# Changing a minibinder against the anaerobic NTP reductase small subunit

The surface that this binder covers on the anaerobic NTP reductase small subunit is built mostly from loops. They present a hydrophobic patch of methionine, valine, cysteine and phenylalanine side chains, with charged residues alongside. The binder is a helical miniprotein of 84 residues.

Target sequence: MSSDTYGKLRYADIKDCDMVNGEGVRVSLYVTGCSHACDGCFNASLLNPKNGEPFTDDTMGLILDLLRPDFIQGLTFLGGDPLYKRNLKGVQRIIDEVKSWMPNKDIWLWSGYTLDQLNDEQRKIVESVDVFIDGRYIKDMPTKKPWRGSDNQVQYKIVNSIPVKII

Starting binder sequence: MTERERHERAAALVRRLGRAFEETVQELKAAGDEHALRFIAGHIDIFFETVAEVLMKNLDFTEEGAEDLIEEVLGPDWAYRLFN

Predicted complex (target, then binder):
């Protein structure tokens, strides 16, 4: 029963007080599993969806505890790909739990899929976050834009379920 | 909350956030992520601005007061030592 709540979602790491993966002080969830073959990707263990630990109700409880202090701005999804097919049910459920219990916390999500590549289920997840950064990391496209690893990536602010491009 | 208690809680928070940032930099070094390290080093002001904002919003510091406390707790050479 509880294993169906988050589907097959697994994670490699949960970082407390993360200041390098989004605005403010954050909790960062590093999910595993990715269908992208990113050249120059440093953490190949994140690509295998069978790596890491299962995400469970206990894991959700830990994330809520880490988010509770007022100085924590929100939750970041990154790692492999939060929008990888195996991750979708769990990622959506985590977003629902955070918004239900802690509606003042924001949610940031990185994915190798671009906005126009998303299927309906992926789009629903993206429309429910606060910031979405799209696109694969491309080593030969350097950038000075904040939060983007390469110049092909686009940052969106989600306003009333509508992605708004940030330059 | 007393002024002394506010200062003590602020100093503890600065130490906690400073340690978390140090750990992040060390993890990036261990992973050999030179791009992330150069980006973070070039934008170290993001760390200081983030911590100052936390003190201002949560512990009622002025901007100057927050900056002074951060320097007091971490030391003036902290960022230099972190990347060198």
């Amino acid at each position: 029963m509880s294993s169906d709540t988050y589907g097959k979602l697994r994670y490699a790491d949960i970082k407390d007080c993360d200041m390098v993966n989004g605005e403010g002080v954050r909790v960062s969830l590093y999910v595993t599993g990715c269908s992208h073959a990113c050249d120059g990707c440093f953490n190949a263990s994140l690509l295998n969806p069978k790596n890491g630990e299962p995400f469970t109700d206990d894991t959700m409880g830990l994330i809520l505890d880490l988010l509770r202090p007022d100085f924590i701005q929100g939750l970041t999804f990154l790692g492999g790909d939060p929008l990888y097919k195996r991750n979708l049910k769990g990622v959506q459920r985590i977003i629902d739990e955070v918004k239900s219990w802690m509606p003042n916390k924001d949610i940031w999500l990185w994915s190798g899929y671009t906005l126009d590549q998303l299927n309906d289920e992926q789009r629903k997840i993206v429309e429910s976050v606060d910031v979405f950064i799209d696109g694969r990391y491309i080593k030969d496209m350097p950038t000075k834009k904040p939060w983007r690893g390469s110049d092909n990536q686009v940052q969106y602010k989600i306003v009333n379920s509508i992605p708004v491009k940030i330059i | 909350m007393t002024e002394r208690e506010r200062h003590e809680r602020a100093a503890a928070l600065v130490r906690r956030l400073g340690r978390a940032f140090e750990e992040t930099v060390q993890e990036l070094k261990a992973a050999g992520d030179e791009h992330a390290l150069r980006f973070i080093a070039g934008h170290i002001d993001i760390f200081f601005e983030t911590v100052a904002e936390v003190l201002m919003k949560n512990l009622d510091f002025t901007e100057e007061g927050a900056e002074d406390l951060i320097e007091e707790v971490l030391g003036p050479d902290w960022a230099y030592r972190l990347f060198n």

From binder helix 1, Leu17, Ala20, Phe21 and Thr24 together cover target Cys17, Met19, Val20 and Val25, while binder Arg16 and Glu27 form salt bridges with target Asp16 and Lys15, respectively. Helix 2 lies against the same patch, and both helices reach target Phe71.

All structures and shifts in binding described here are computed, and none has been checked by experiment. Each mutant carries changes to the binder and is compared with the template, the best design up to that point.

## Phe39→Tyr and Asp68→Glu

Here Phe39→Tyr with Asp68→Glu raises predicted binding. In binder helix 2, Phe39 only grazes the target stretch from Lys144 to Trp147. Tyrosine, which adds a hydroxyl to the ring, rests on target Pro146 and hydrogen-bonds to the Trp147 backbone. Binder position 68, in helix 3, has no lasting contact either way, so tyrosine is the likelier cause, although the changes are not tested apart. Both enter the template.

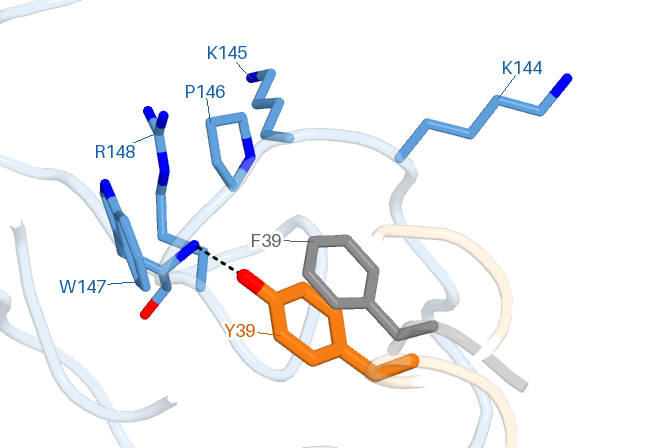
Phe39→Tyr, with the old side chain in gray, the new one in orange, and target Lys144, Lys145, Pro146, Trp147 and Arg148 in blue. Dashes in these pictures mark polar contacts in a single prediction; only those that persist from model to model count as bonds in the text.

## Thr24→Phe

In the Thr24→Phe mutant, interaction with the target is expected to be strongly disfavoured. The small threonine in binder helix 1 sits against target Val20. The mutant cannot be placed reliably on the target, so its contacts are unknown, but the site may lack room for an aromatic ring. The template keeps Thr24.

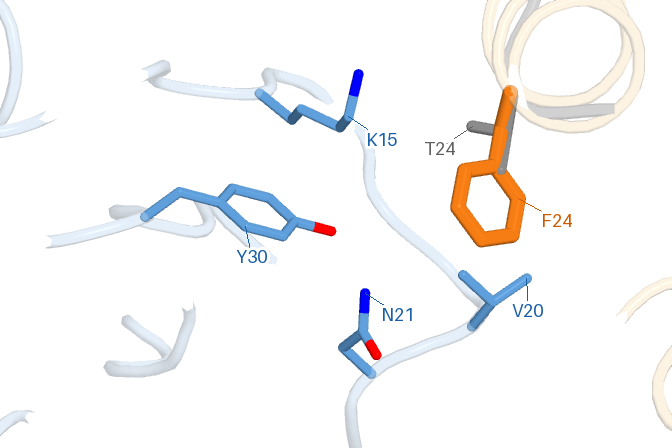
Thr24→Phe laid onto the template's pose, near target Lys15, Val20, Asn21 and Tyr30.

## Leu13→Ile and Val54→Ala

Relative to the template, Leu13→Ile with Val54→Ala is predicted to bind far worse. Binder Leu13 in helix 1 and Val54 in helix 2 both lean on target Phe71, whereas the mutant finds no convincing position on the target. Moving one side chain's branch and shortening the other could spoil the fit around that ring, though either change might be responsible. Neither is kept.

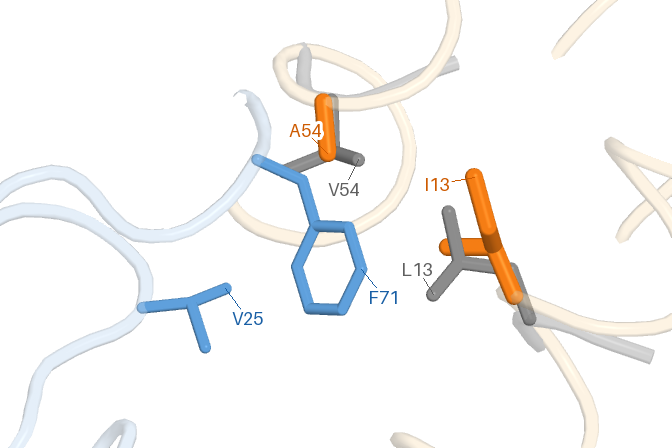
Leu13→Ile and Val54→Ala beside target Val25 and Phe71.

## Trp78→Phe

Trp78→Phe improves computed binding. Neither aromatic side chain, in binder helix 4, holds a contact with the target, so the interface does not explain the gain. The smaller ring may suit the binder's own fold. Phe78 joins the template.

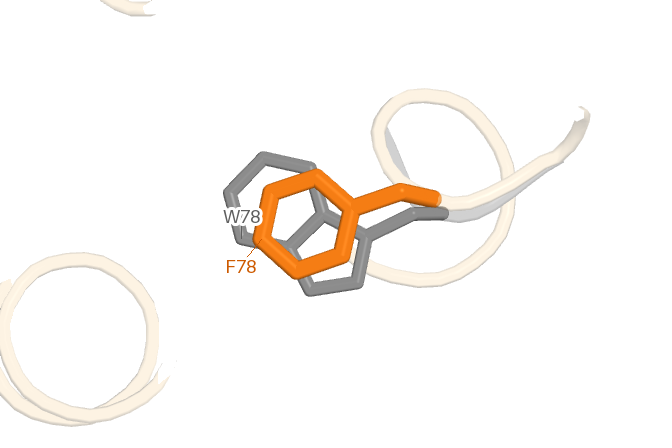
Trp78→Phe, with no target residue near enough to draw.

## Arg16→Lys

With Arg16→Lys, the modelled interaction is heavily disfavoured. Arginine in binder helix 1 forms a salt bridge with target Asp16, while lysine merely brushes target Asp16, Cys17 and Phe71. Both are positive, which suggests that the bridge depends on arginine's longer reach and broad guanidinium group. Arg16 stays.

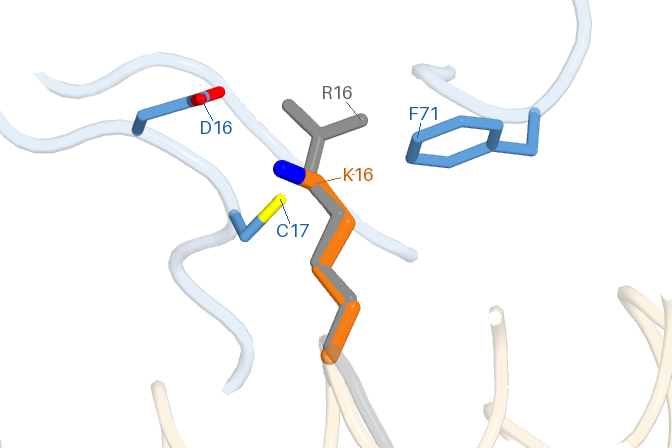
Arg16→Lys beside target Asp16, Cys17 and Phe71.

## Thr24→Arg and Thr50→Val

Compared with the template, Thr24→Arg with Thr50→Val is expected to bind worse. Binder Arg24 retains the contact with target Val20 and adds a hydrogen bond to target Tyr30, but brings its positive charge close to that of target Lys15. In binder helix 2, Val50 covers target Met19 and Gly24 as threonine does. Elsewhere, binder His43 and Ile46 lose their packing against target Pro146 and Trp147, respectively. Repulsion, the missing hydroxyl at position 50 or these more distant losses could each contribute. Both changes are dropped.

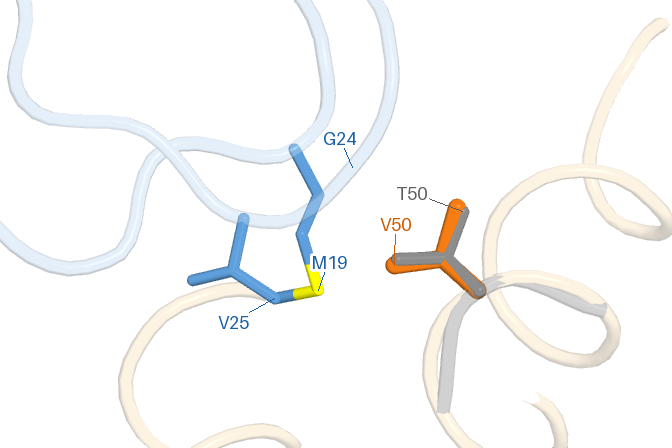
Thr50→Val beside target Met19, Gly24 and Val25.

## Glu53→Lys and Glu64→Gln

Here Glu53→Lys with Glu64→Gln strengthens predicted binding. These binder positions, in helices 2 and 3, have no stable target contact before or after. The changes remove two negative charges and add a positive one, which might improve the overall electrostatics, but the contacts offer no explanation. Both are carried forward.

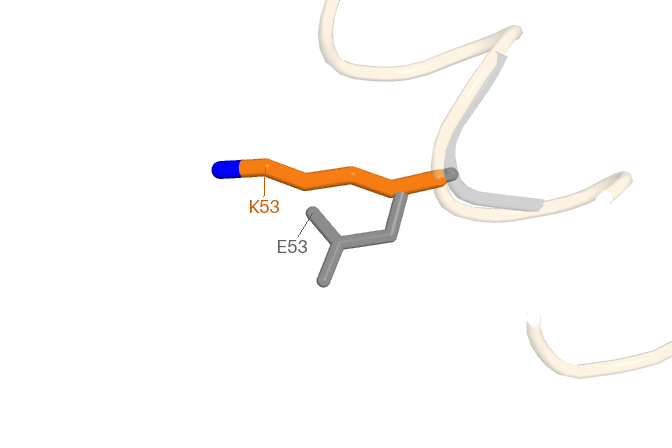
Glu53→Lys, with no target residue close enough to show.

## Tyr39→Phe and Ile40→Val

Under Tyr39→Phe and Ile40→Val, the computed interaction is disfavoured. Without its hydroxyl, binder residue 39 lies against target Pro146 but no longer hydrogen-bonds to the Trp147 backbone. Next to it in helix 2, the shorter valine loses isoleucine's contact with target Val20. Either loss could account for the result, and the template retains Tyr39 and Ile40.

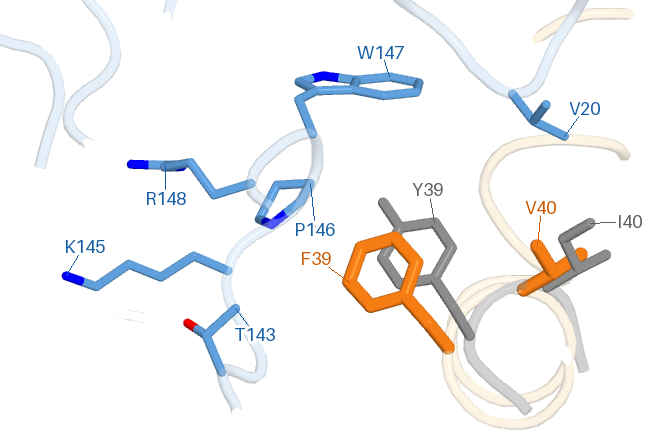
Tyr39→Phe and Ile40→Val among target residues including Val20, Pro146, Trp147 and Arg148.

## Glu49→Ala

Relative to the template, Glu49→Ala is predicted to bind worse. Neither side chain at this helix 2 position engages the target steadily, leaving the decline unexplained by contacts. It does suggest that removing negative charge from the binder is not helpful everywhere. Glu49 remains.

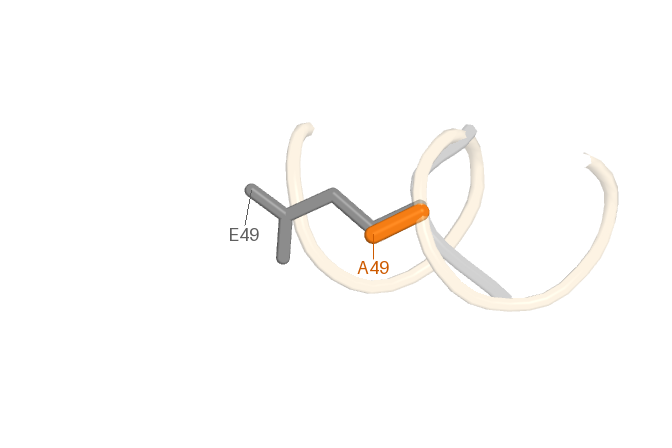
Glu49→Ala, with no target residue within drawing range.

## Leu28→Ala

Leu28→Ala raises modelled binding. This helix 1 position has no persistent target contact in either form, yet binder His35 in helix 2 now settles against target Gly149. Trimming the leucine may let the helices adjust their fit, an indirect route from a side chain to the interface. Ala28 enters the template.

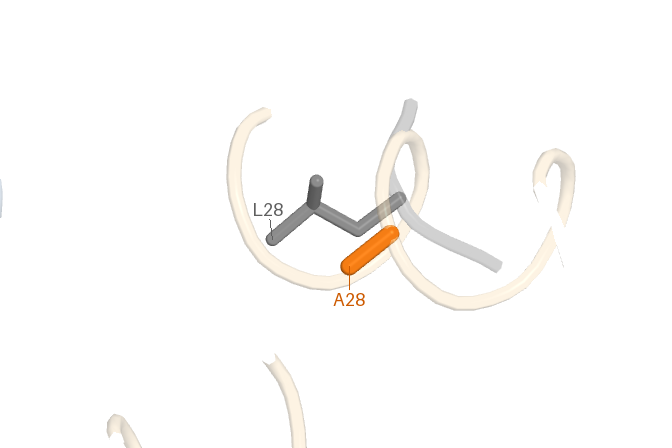
Leu28→Ala, with no target residue near enough to appear.

## His43→Glu

In the His43→Glu mutant, interaction is predicted to be strongly disfavoured. Histidine in binder helix 2 rests on target Pro146 and hydrogen-bonds to the Lys144 backbone, whereas glutamate lies against target Trp147. Binder Tyr39 gains a hydrogen bond to the target Val20 backbone, but binder Phe21, Asp33 and His35 part from target Met19, Phe42 and Gly149, respectively. Exchanging a ring that can donate a hydrogen bond for a flexible, negative side chain appears to unsettle much of the interface. His43 is retained.

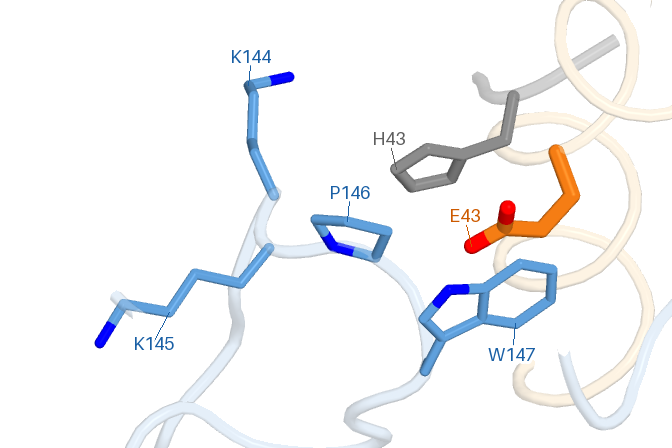
His43→Glu beside target Lys144, Lys145, Pro146 and Trp147.

## Thr50→Val and Val54→Ile

Against the template, Thr50→Val with Val54→Ile is computed to bind worse. Binder Val50 keeps target Gly24 but loses Met19, while binder Ile54 still meets target Phe71. Binder Tyr39 trades its contacts with target Pro146 and Trp147 for a hydrogen bond to the Val20 backbone. Binder His43 gains target Trp147, and binder Thr24 leaves target Val20. The more hydrophobic pair seems to shift helix 2 without improving its fit, and neither change is adopted.

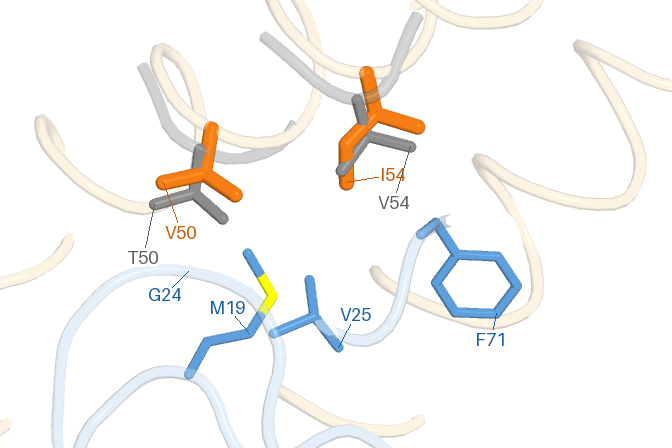
Thr50→Val and Val54→Ile beside target Met19, Gly24, Val25 and Phe71.

## Arg9→Ala and Leu17→Met

Here Arg9→Ala with Leu17→Met increases predicted binding. Both lie in binder helix 1, where position 9 has no steady target partner in either form. Met17 keeps leucine's contacts with target Met19 and Val25 but gives up Cys17, which binder Ala20 now covers. Binder Tyr39 leaves target Pro146 and moves its hydrogen bond from the Trp147 backbone to that of Val20. Binder His43 bonds to the Trp147 backbone instead, and binder Thr24 loses target Val20.

Flexible, unbranched methionine may permit this rearrangement, though its effect cannot be separated from that of Ala9. Both changes join the template.

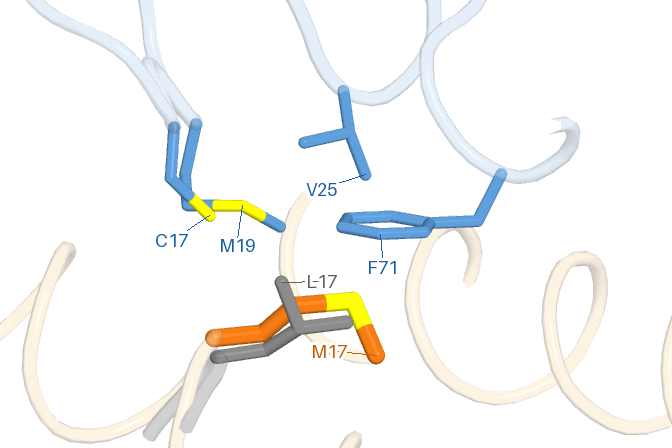
Leu17→Met beside target Cys17, Met19, Val25 and Phe71.

## Phe47→Tyr and Thr50→Glu

With Phe47→Tyr and Thr50→Glu, the modelled interaction is sharply disfavoured. In binder helix 2, Tyr47 keeps target Met19 and adds Val20. Binder Glu50 stays on target Gly24 and hydrogen-bonds to its backbone, but loses Met19.

Binder Tyr39 swings from target Val20 back to the Trp147 backbone, where binder His43 loses its bond. Binder Thr24 regains target Val20, and binder His35 bonds to the target Gly149 backbone. The cost of burying a hydroxyl and a charge beside the hydrophobic patch may outweigh the new contacts. The template is unchanged.

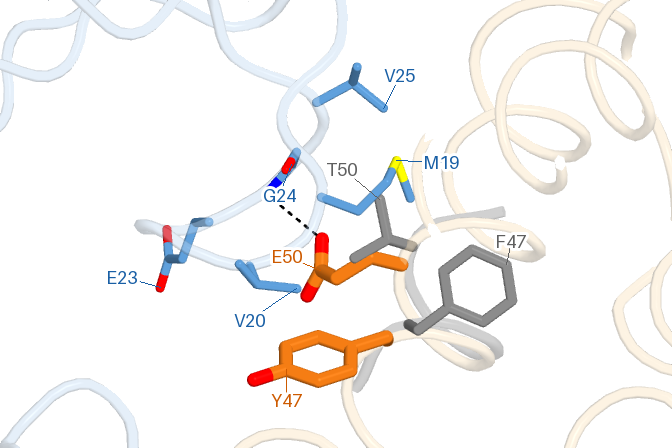
Phe47→Tyr and Thr50→Glu beside target Met19, Val20, Glu23, Gly24 and Val25.

## Asp33→Glu

Relative to the template, Asp33→Glu is expected to bind about the same. Aspartate, in a binder loop, only skims target Phe42, and glutamate holds no contact. Binder His35 also slips off target Gly149, apparently at little cost. With no gain predicted, Asp33 stays.

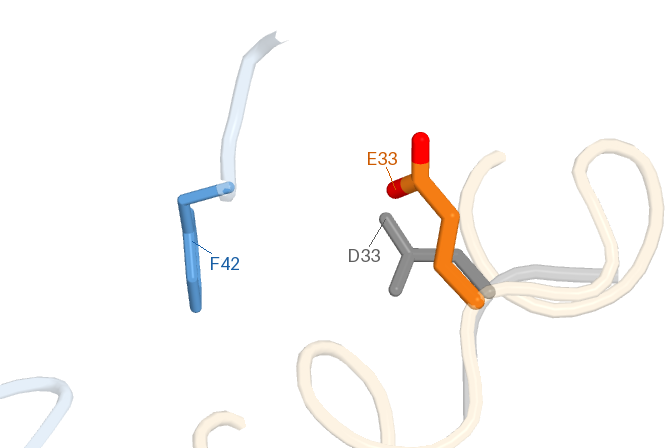
Asp33→Glu near target Phe42.

## Thr50→Ala

Thr50→Ala lowers computed binding. Threonine in binder helix 2 fits against target Met19 and Gly24, which alanine scarcely reaches. Binder Val54 gains target Phe71, while binder His43 loses target Pro146. Lost bulk is a plausible cause, but both mutants carrying the similarly sized valine also fall short, albeit alongside other changes, so the hydroxyl may matter too. Thr50 is kept.

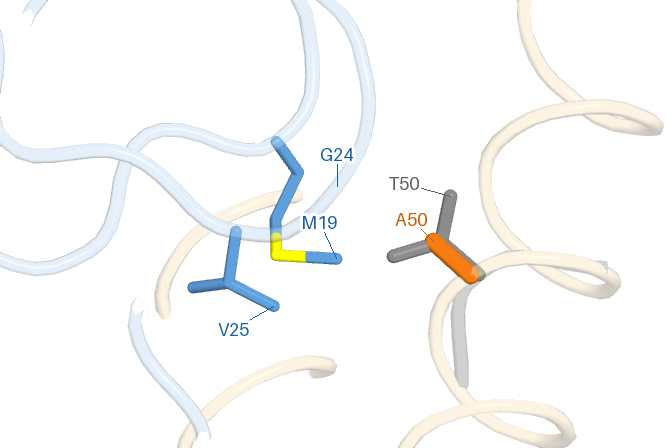
Thr50→Ala beside target Met19, Gly24 and Val25.

## The accumulated changes

The best design is the template established by Arg9→Ala and Leu17→Met, which also carries Leu28→Ala, Phe39→Tyr, Glu53→Lys, Glu64→Gln, Asp68→Glu and Trp78→Phe. It is predicted to bind far better than the starting design, and its interface is modelled with confidence.

Final binder sequence: MTERERHEAAAALVRRMGRAFEETVQEAKAAGDEHALRYIAGHIDIFFETVAKVLMKNLDFTEQGAEELIEEVLGPDFAYRLFN

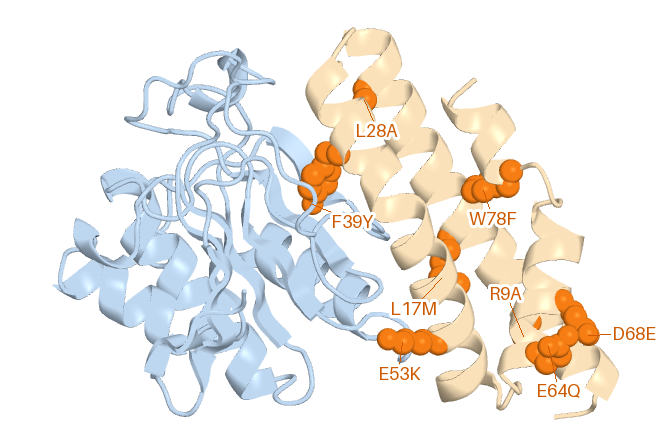
The final complex, with the target in pale blue, the binder in pale orange and the side chains that differ from the start as orange spheres.

## What this target wants from a binder

The predictions favour a largely nonpolar cover for the target loop around Met19 and Val20. Binder Met17, Phe21 and Phe47 supply it, with small Ala20 against target Cys17 and Thr50 against target Met19 and Gly24. Binder Leu13 and Asn58 meet target Phe71. Salt bridges complete this region, joining binder Glu27 to target Lys15 and binder Arg16, for which lysine is a poor substitute, to target Asp16.

Along helix 2, the models favour rings that both pack and hydrogen-bond. Binder His35 bonds to target Tyr137, Tyr39 to the target Val20 backbone, and His43 to the backbone of target Trp147, a residue that binder Ile46 also rests against.

The predictions argue against glutamate at binder position 43, phenylalanine at 24 and alanine at 49 or 50. Paired changes add less certain warnings: avoid positive charge beside target Lys15, added polarity over target Met19, and reshaping the side chains around target Phe71. Positions without direct contacts also deserve attention, since the smaller Ala28 and Phe78 in the binder each improve predicted binding.